A phenylalanine near the N-terminus of the target is the most distinctive residue at this site, a big aromatic ring among the leucines, isoleucines and alanines of a mostly helical surface. The target is the arsenic resistance transcriptional regulator ArsR2 from Gammaproteobacteria, and the binder is a 63-residue minibinder that meets it with two helices. All the structures and binding effects here come from a prediction model, and none from a lab test.

Target sequence: MDESLKLFKALADETRLQLILLLTHGPMCVCDLMSAIDESQPKVSRHLALLRDDNILVGERKGKWVYYELNPDLPENWTQILNIAANTHKDELLQKVSHLNTCETANPQRCN

Starting binder: PPLSKEEAERLQEIALRRAMAAYRRYMRRRREGGAEREEEEFKEALKAFVEAVFILIKVKKAQ

Backbone model:
């Protein structure tokens, strides 16, 4: 089985590509991800579940919210792929992440 | 002129196949050593694939 097919299929999905690339910048909760890609909670949660089932990301409950991050045990070749992909639209991704950080400072309950 | 949704979907399919083919060539050659050309070809194909997906995102949002 070609395990890398699983990663390329995830990257080919418009929603999952954006979620994966945003998470290269660190852990994020569902509401941060919803805001960054302007998508509904049911859609974002469904795609996060698919990525978790493929072991691309992991979830951790912190209080009443679940935070997602890239799986720290990803193979080195997958990490190489993700780094190249993230650099392709680096400025656009950084803008999305910077916007969320600003909102977090203004609102101490960032997922509320 | 801007791509139609169907043209952008086709572009993404082609770019995906090319990126995967380049990846397989690179990983095979990497085991043998001296895969600098294949690495460069893979990086370019992967960039083209990611760009194709972002084009599709923009086309779909324009409706």
């Amino acid at each position: 089985m070609d395990e890398s097919l699983k990663l390329f299929k995830a990257l080919a999905d418009e929603t999952r590509l954006q979620l994966i690339l945003l998470l290269t910048h660190g852990p994020m909760c569902v509401c941060d991800l919803m805001s960054a890609i302007d998508e509904s909670q049911p859609k974002v949660s469904r795609h996060l579940a698919l990525l978790r089932d493929d072991n691309i990301l992991v979830g951790e409950r912190k209080g009443k919210w679940v935070y997602y991050e890239l799986n720290p045990d990803l193979p080195e070749n997958w990490t190489q792929i993700l780094n190249i992909a993230a650099n392709t639209h680096k400025d656009e991704l950084l803008q999305k992440v910077s916007h969320l950080n600003t909102c977090e400072t203004a609102n101490p309950q960032r997922c509320n | 002129p801007p791509l139609s949704k169907e043209e952008a979907e086709r572009l993404q399919e082609i770019a995906l196949r090319r990126a995967m083919a380049a990846y397989r060539r690179y990983m095979r050659r990497r085991r043998e050593g001296g895969a600098e050309r294949e690495e460069e070809e893979f990086k370019e194909a992967l960039k083209a694939f990611v760009e194709a997906v972002f084009i599709l995102i923009k086309v779909k949002k324009a409706q």

That ring is the target's Phe8, and the binder's Leu16, Met20 and Tyr23 (helix 1) and Phe42 (helix 2) gather around it. Helix 2 continues past the target's Ile81, Ile84, Thr88 and His89 to Leu17 and Glu14. Every swap below is in the binder, and each mutant is compared with the baseline, the best design so far.

Our model suggests that Ala19Gly/Val50Ser/Glu51Asn severely hinders recognition of the target. It cannot place this mutant reliably. In the baseline, Ala19 grazes the target's Phe8, Val50 rests on Ala85 and Thr88, and Glu51 lies against Thr88 and His89. Serine gives up nonpolar surface and all three replacements are poorer helix formers, so both packing and helix stability may suffer.

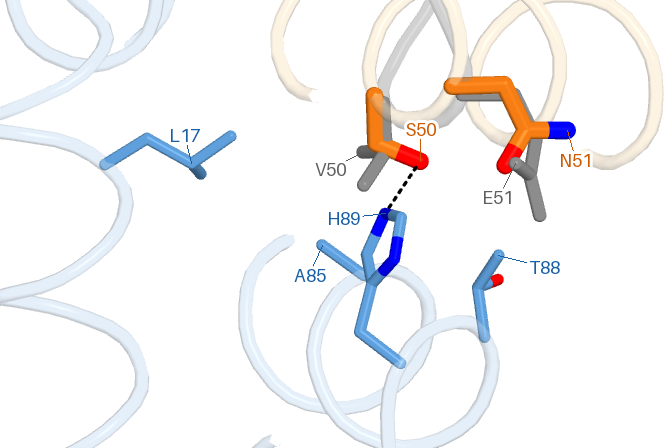
Val50Ser and Glu51Asn near the target's Ala85, Thr88 and His89, with old side chains in gray, new ones in orange and target residues in blue. These views use one predicted model apiece and draw its polar contacts as dashes; some don't hold up in repeat predictions, and the text doesn't count them.

For Phe42Ile/Phe54Thr/Ile57His, the prediction is a large loss of affinity. Phe42 covers the target's Phe8 and Ile81, whereas Ile42 finds no lasting partner. Thr54 trades the ring's packing on Leu17, Leu21 and His89 for a hydrogen bond to Glu14, and His57 keeps Glu14 but lets go of Gln18. Polar contacts seem poor compensation for two aromatic rings.

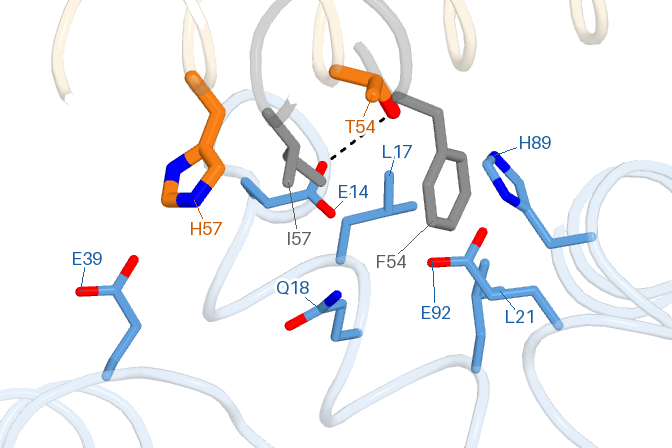
Phe54Thr and Ile57His with the target's Glu14, Leu17, Gln18, Leu21 and His89.

The Tyr23Gln/Glu51His/Ile57Tyr mutant is expected to lose much of its affinity. Tyr23 does two jobs, packing against the target's Ser4, Phe8 and Ile81 while hydrogen bonding to Ser4 and Asn77. Glutamine keeps only the Ser4 bond. His51 holds Thr88 without His89, and Tyr57 holds Glu14 without Gln18, so all three positions give something up.

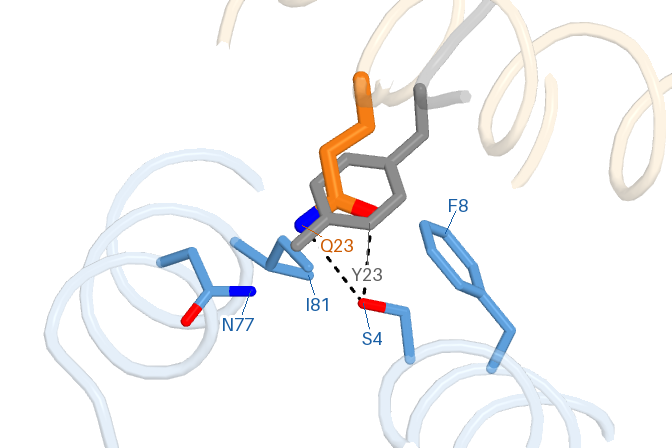
Tyr23Gln with the target's Ser4, Phe8, Asn77 and Ile81.

Modelling suggests that Tyr23Met/Phe54Leu/Leu56Tyr badly impairs recognition. No dependable complex emerges. Methionine and leucine stay hydrophobic, but neither has a ring's flat face, and Met23 lacks the hydroxyl for hydrogen bonding. Tyr56 also adds bulk where leucine leans on the target's Glu14.

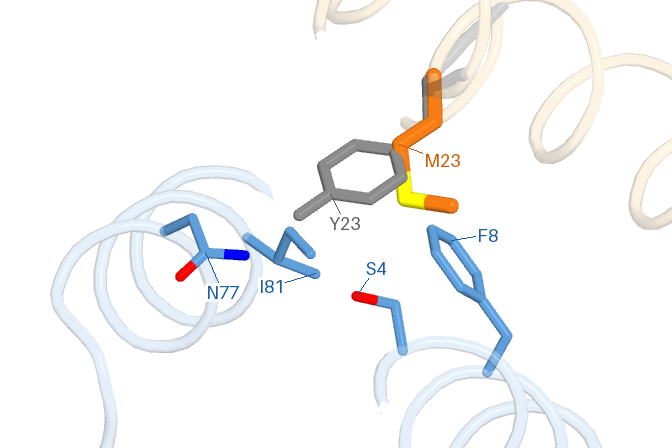
Tyr23Met laid onto the baseline pose, beside the target's Ser4, Phe8, Asn77 and Ile81.

Arg24Glu/Lys47Gln/Phe49Leu brings a predicted gain of affinity. Position 24 exchanges a salt bridge to the target's Asp2 for packing on Met1, and Gln47, like the lysine, only brushes Ile84 and Thr88. Leu49 keeps Ala12 but loses Leu11, while the binder's Leu16 and Val53 now reach Ala12 too. The smaller side chain may let the helices settle closer there, though no swap is tested alone. All three carry forward as the new baseline.

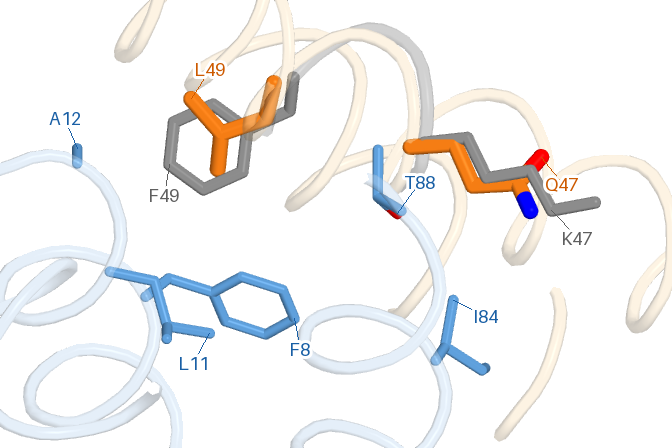
Phe49Leu and Lys47Gln with the target's Leu11, Ala12, Ile84 and Thr88.

Tyr26Ser/Glu39Asn/Val50Ile is expected to bind far more weakly. The model settles on no clear pose. In the baseline, Tyr26 and Glu39 both hydrogen bond to the target's Gln80, and shorter side chains may fall short of it. Ile50 adds just one carbon, which could still crowd Ala85 and Thr88.

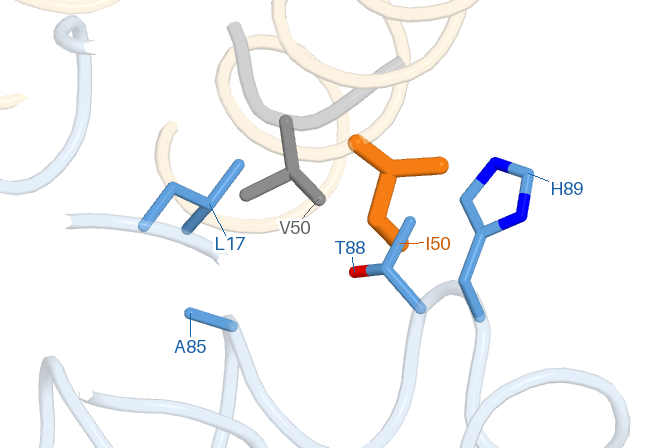
Val50Ile laid onto the baseline pose, near the target's Ala85, Thr88 and His89.

Our model suggests that Lys43Leu/Glu51Gln/Lys60Arg strongly hinders recognition. Lys43 lies on the target's Ile84, but Leu43 contacts Asn77 and Ile81 instead. Gln51 loses the baseline's hydrogen bond to His89 and its packing on Thr88, while Arg60 preserves the Glu14 salt bridge. The binder's Tyr23 also loses Asn77 and Ile81, which hints that the whole binder has shifted.

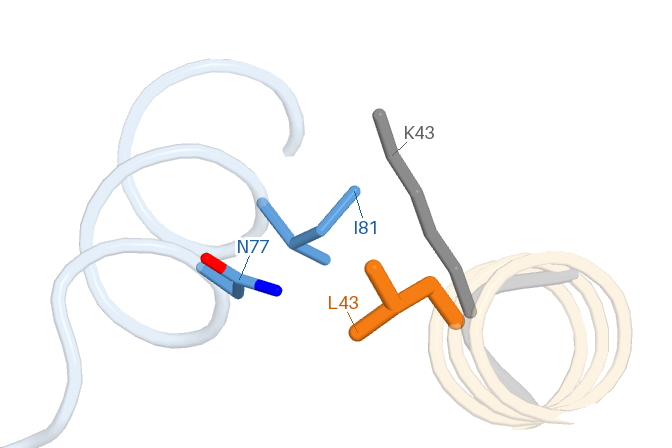
Lys43Leu, with the old binder laid onto the new pose, near the target's Asn77 and Ile81.

For Ala19Leu/Leu46Val/Gln47Lys, the prediction is essentially unchanged affinity. Leu19 touches the target's Phe8 as alanine does, Val46 keeps Ile81 and Ile84 and adds Ala85, and the restored Lys47 rests on Ile84. Meanwhile the binder's Met20 comes off Phe8 and Tyr23 off Ile81. The gains and losses appear to cancel, and the baseline stays.

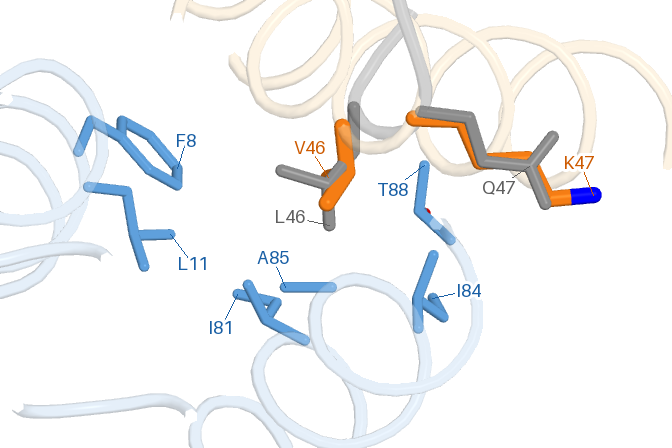
Leu46Val and Gln47Lys with the target's Ile81, Ile84, Ala85 and Thr88.

The Ala19Ile/Tyr23Ile/Phe54Ile mutant is predicted to lose affinity heavily. Its placement on the target is uncertain. Isoleucine branches close to the backbone and probably cannot imitate the reach of Tyr23 across the target's Phe8 and Ile81, or of Phe54 across Leu17, Leu21 and His89.

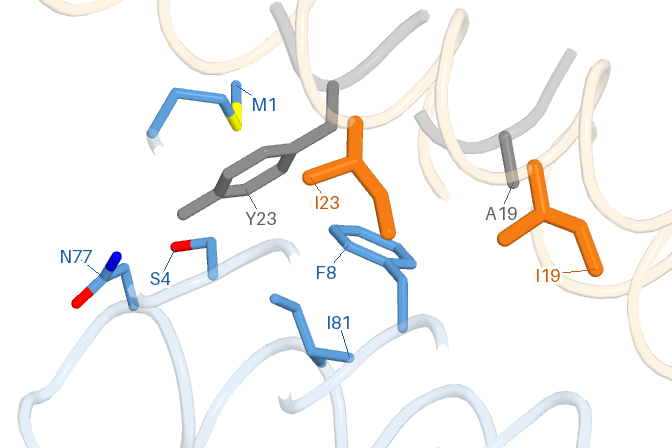
Tyr23Ile and Ala19Ile laid onto the baseline pose, by the target's Ser4, Phe8, Asn77 and Ile81.

Modelling suggests that Lys43Glu/Leu49Phe/Phe54Leu hinders recognition. Glu43 still rests on the target's Ile84, and Leu54 keeps Leu17 and His89 but misses Leu21. Restoring Phe49 recovers Leu11, yet the binder's Leu16 and Val53 lose Ala12 again. That supports the idea that leucine at 49 makes room for its neighbours, although the other two swaps may share in the loss.

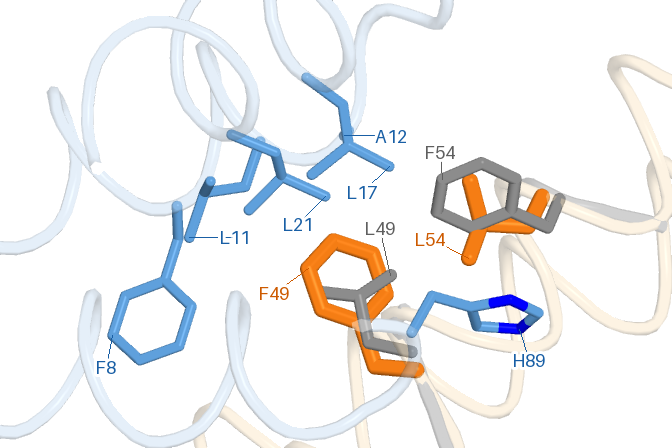
Phe54Leu and Leu49Phe with the target's Leu11, Ala12, Leu17, Leu21 and His89.

Glu24Met/Glu51Phe/Leu56Ala gives a large predicted loss of affinity. Each new side chain keeps the same target partners: Met1 for position 24, Thr88 and His89 for 51, and Glu14 for 56. Phenylalanine cannot keep the hydrogen bond to His89, but the contacts hardly explain a drop this big.

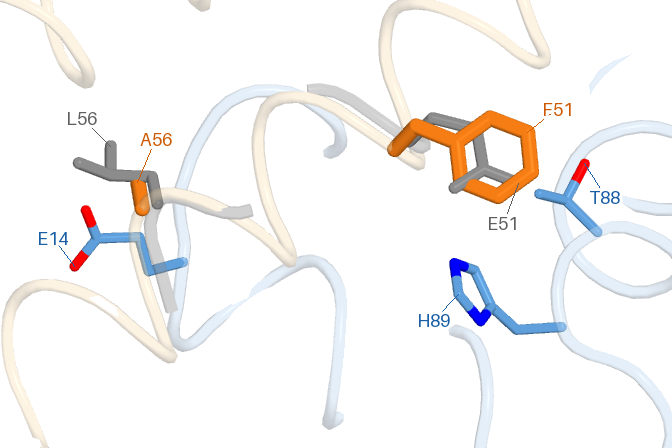
Glu51Phe and Leu56Ala with the target's Glu14, Thr88 and His89.

The Leu16Phe/Leu46Ile/Phe54Leu mutant is expected to bind much more weakly. There is no trustworthy pose to inspect. Leu16 sits against the target's Phe8 and Ala12, where a ring may not fit. Ile46 reshapes the side chain facing Ile81 and Ile84, and position 54 again loses its ring.

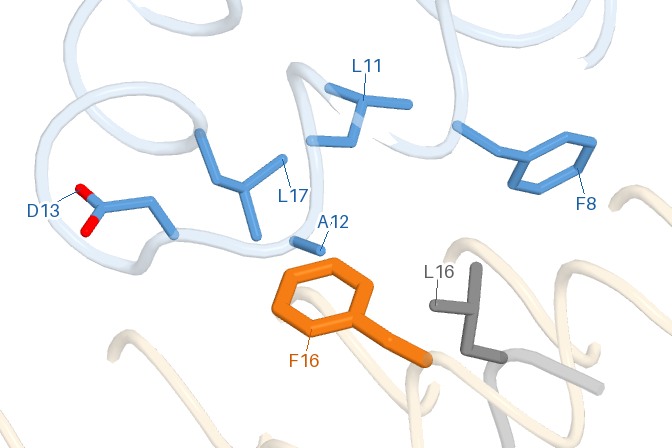
Leu16Phe near the target's Phe8, Leu11 and Ala12.

Our model suggests that Ala19Leu/Leu46Val/Glu51His leaves recognition about the same. Leu19 and Val46 repeat their earlier trade, adding the target's Ala85 while Met20 slips off Phe8. His51 keeps both the Thr88 packing and a hydrogen bond to His89. Histidine is therefore tolerated here, which points toward Tyr23Gln or Ile57Tyr as the trouble in the earlier His51 mutant. The baseline is kept.

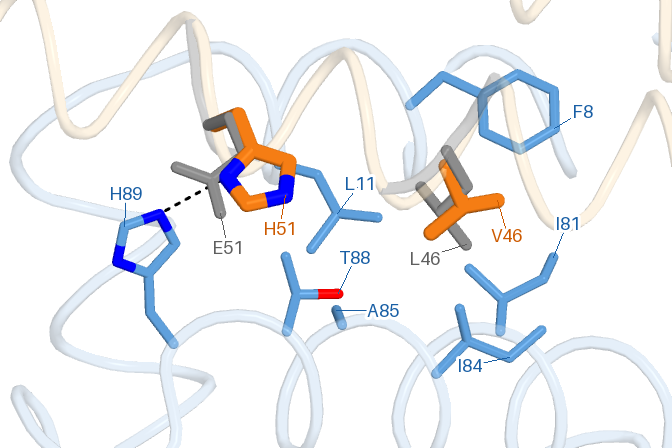
Leu46Val and Glu51His with the target's Ile81, Ile84, Ala85, Thr88 and His89.

For Gln12His/Ala19Asn/Gln47Val, the prediction is a steep loss of affinity. The model cannot dock it convincingly. Gln12 hydrogen bonds to the backbone of the target's Ala12, which a stiffer histidine may miss, and Asn19 puts a polar amide against Phe8. Gln47 has little contact to lose, though valine is less comfortable in a helix.

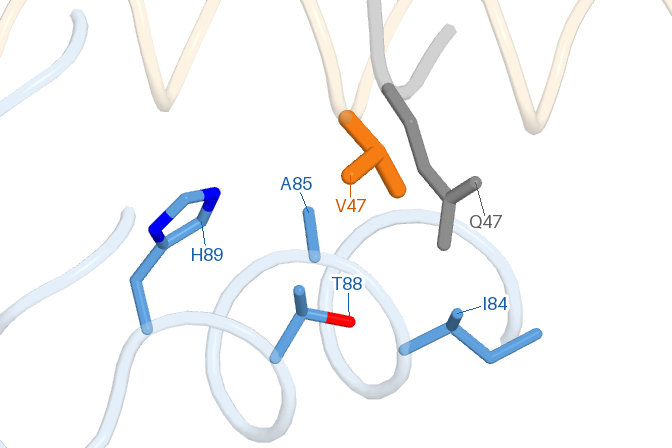
Gln47Val near the target's Ile84, Ala85 and Thr88.

The Leu16Ile/Tyr23Val/Leu56Phe mutant is predicted to give up much of its affinity. Its binding mode is unresolved. Val23 is probably too short to span the target's Ser4, Phe8 and Ile81, and cannot hydrogen bond to Asn77. Ile16 alters the shape presented to Phe8 and Ala12, and Phe56 brings a ring up to the charged Glu14.

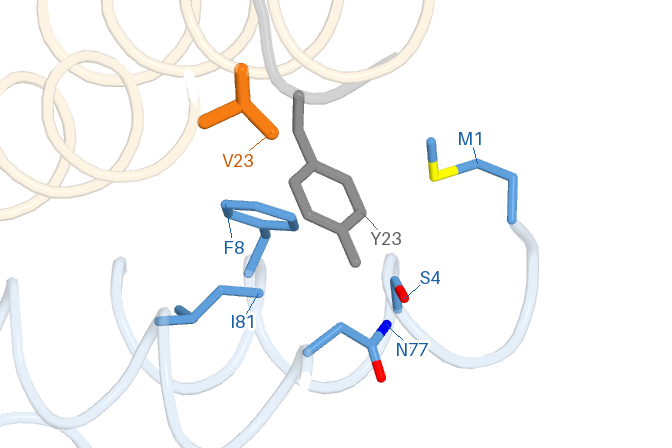
Tyr23Val laid onto the baseline pose, beside the target's Ser4, Phe8, Asn77 and Ile81.

Modelling suggests that Ala19Phe/Tyr23Val/Val53Lys greatly hinders recognition. Again no reliable complex forms. Val53 nestles against the target's Ala12, Glu14 and Leu17, so a lysine could end up partly buried even with an acid nearby. With the Tyr23 ring gone and Phe19 added beside Phe8, the cause cannot be pinned down.

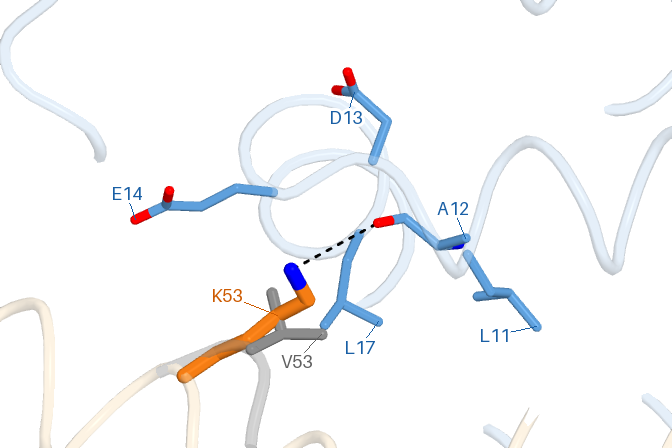
Val53Lys near the target's Ala12, Glu14 and Leu17.

Lys5Leu/Gln12Arg/Glu32Arg yields a predicted gain of affinity. Arg12 keeps the hydrogen bond to the backbone of the target's Ala12 and adds a salt bridge to Glu14, a good use of its long, positively charged side chain. Positions 5 and 32 have no persistent target contact before or after. Arg12 is thus the likeliest contributor, though indirect effects from the others remain possible. All three are kept.

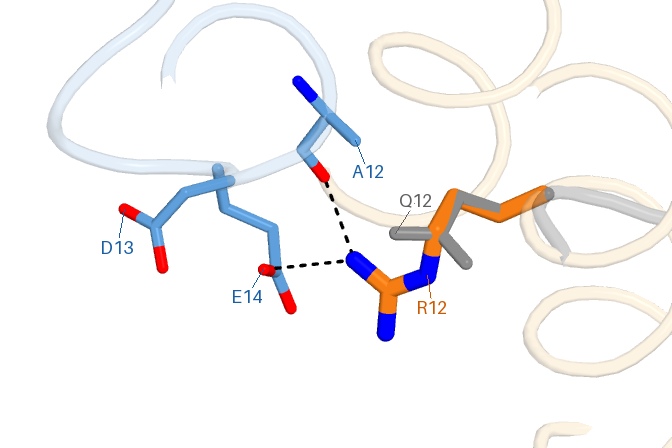
Gln12Arg with the target's Ala12, Asp13 and Glu14.

That makes the best design Lys5Leu/Gln12Arg/Arg24Glu/Glu32Arg/Lys47Gln/Phe49Leu relative to the start. It has a confidently modelled interface and is predicted to bind far better than the starting binder.

Final binder: PPLSLEEAERLREIALRRAMAAYERYMRRRRRGGAEREEEEFKEALQALVEAVFILIKVKKAQ

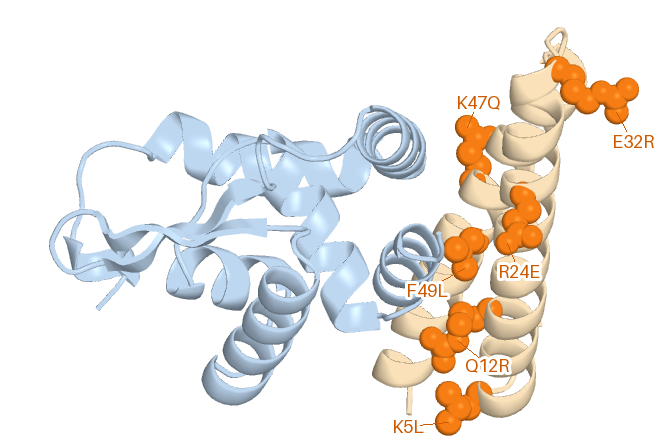
The final complex, with the target in pale blue, the binder in pale orange and the side chains that differ from the start as orange spheres.

So what does this target want? The predictions favor a close-fitting hydrophobic face with two aromatic anchors: Tyr23, on the target's Phe8 and Ile81 with a hydrogen bond to Asn77, and Phe54, on Leu17, Leu21 and His89. Every mutant replacing either ring fares worse, though always alongside other swaps. Leu16, Met20 and Phe42 complete the cover over Phe8. Between the anchors, modest aliphatic side chains are favored: leucine or valine at 46 (valine tried only with Leu19), leucine at 49, and valine at 50 and 53.

At the edges, the predictions favor Arg12 and Lys60 pairing with the target's Glu14, with Leu56 and Ile57 packed beside it. They also favor Lys43 over Ile84, Glu39 within reach of Gln80, and glutamate or histidine at 51 by Thr88 and His89. They argue against shrinking the anchors, putting polar or charged groups at 19, 50 or 53, and adding aromatic bulk at 16, 56 or 57. Be wary even of conservative hydrophobic swaps, since several appear in mutants with large predicted losses.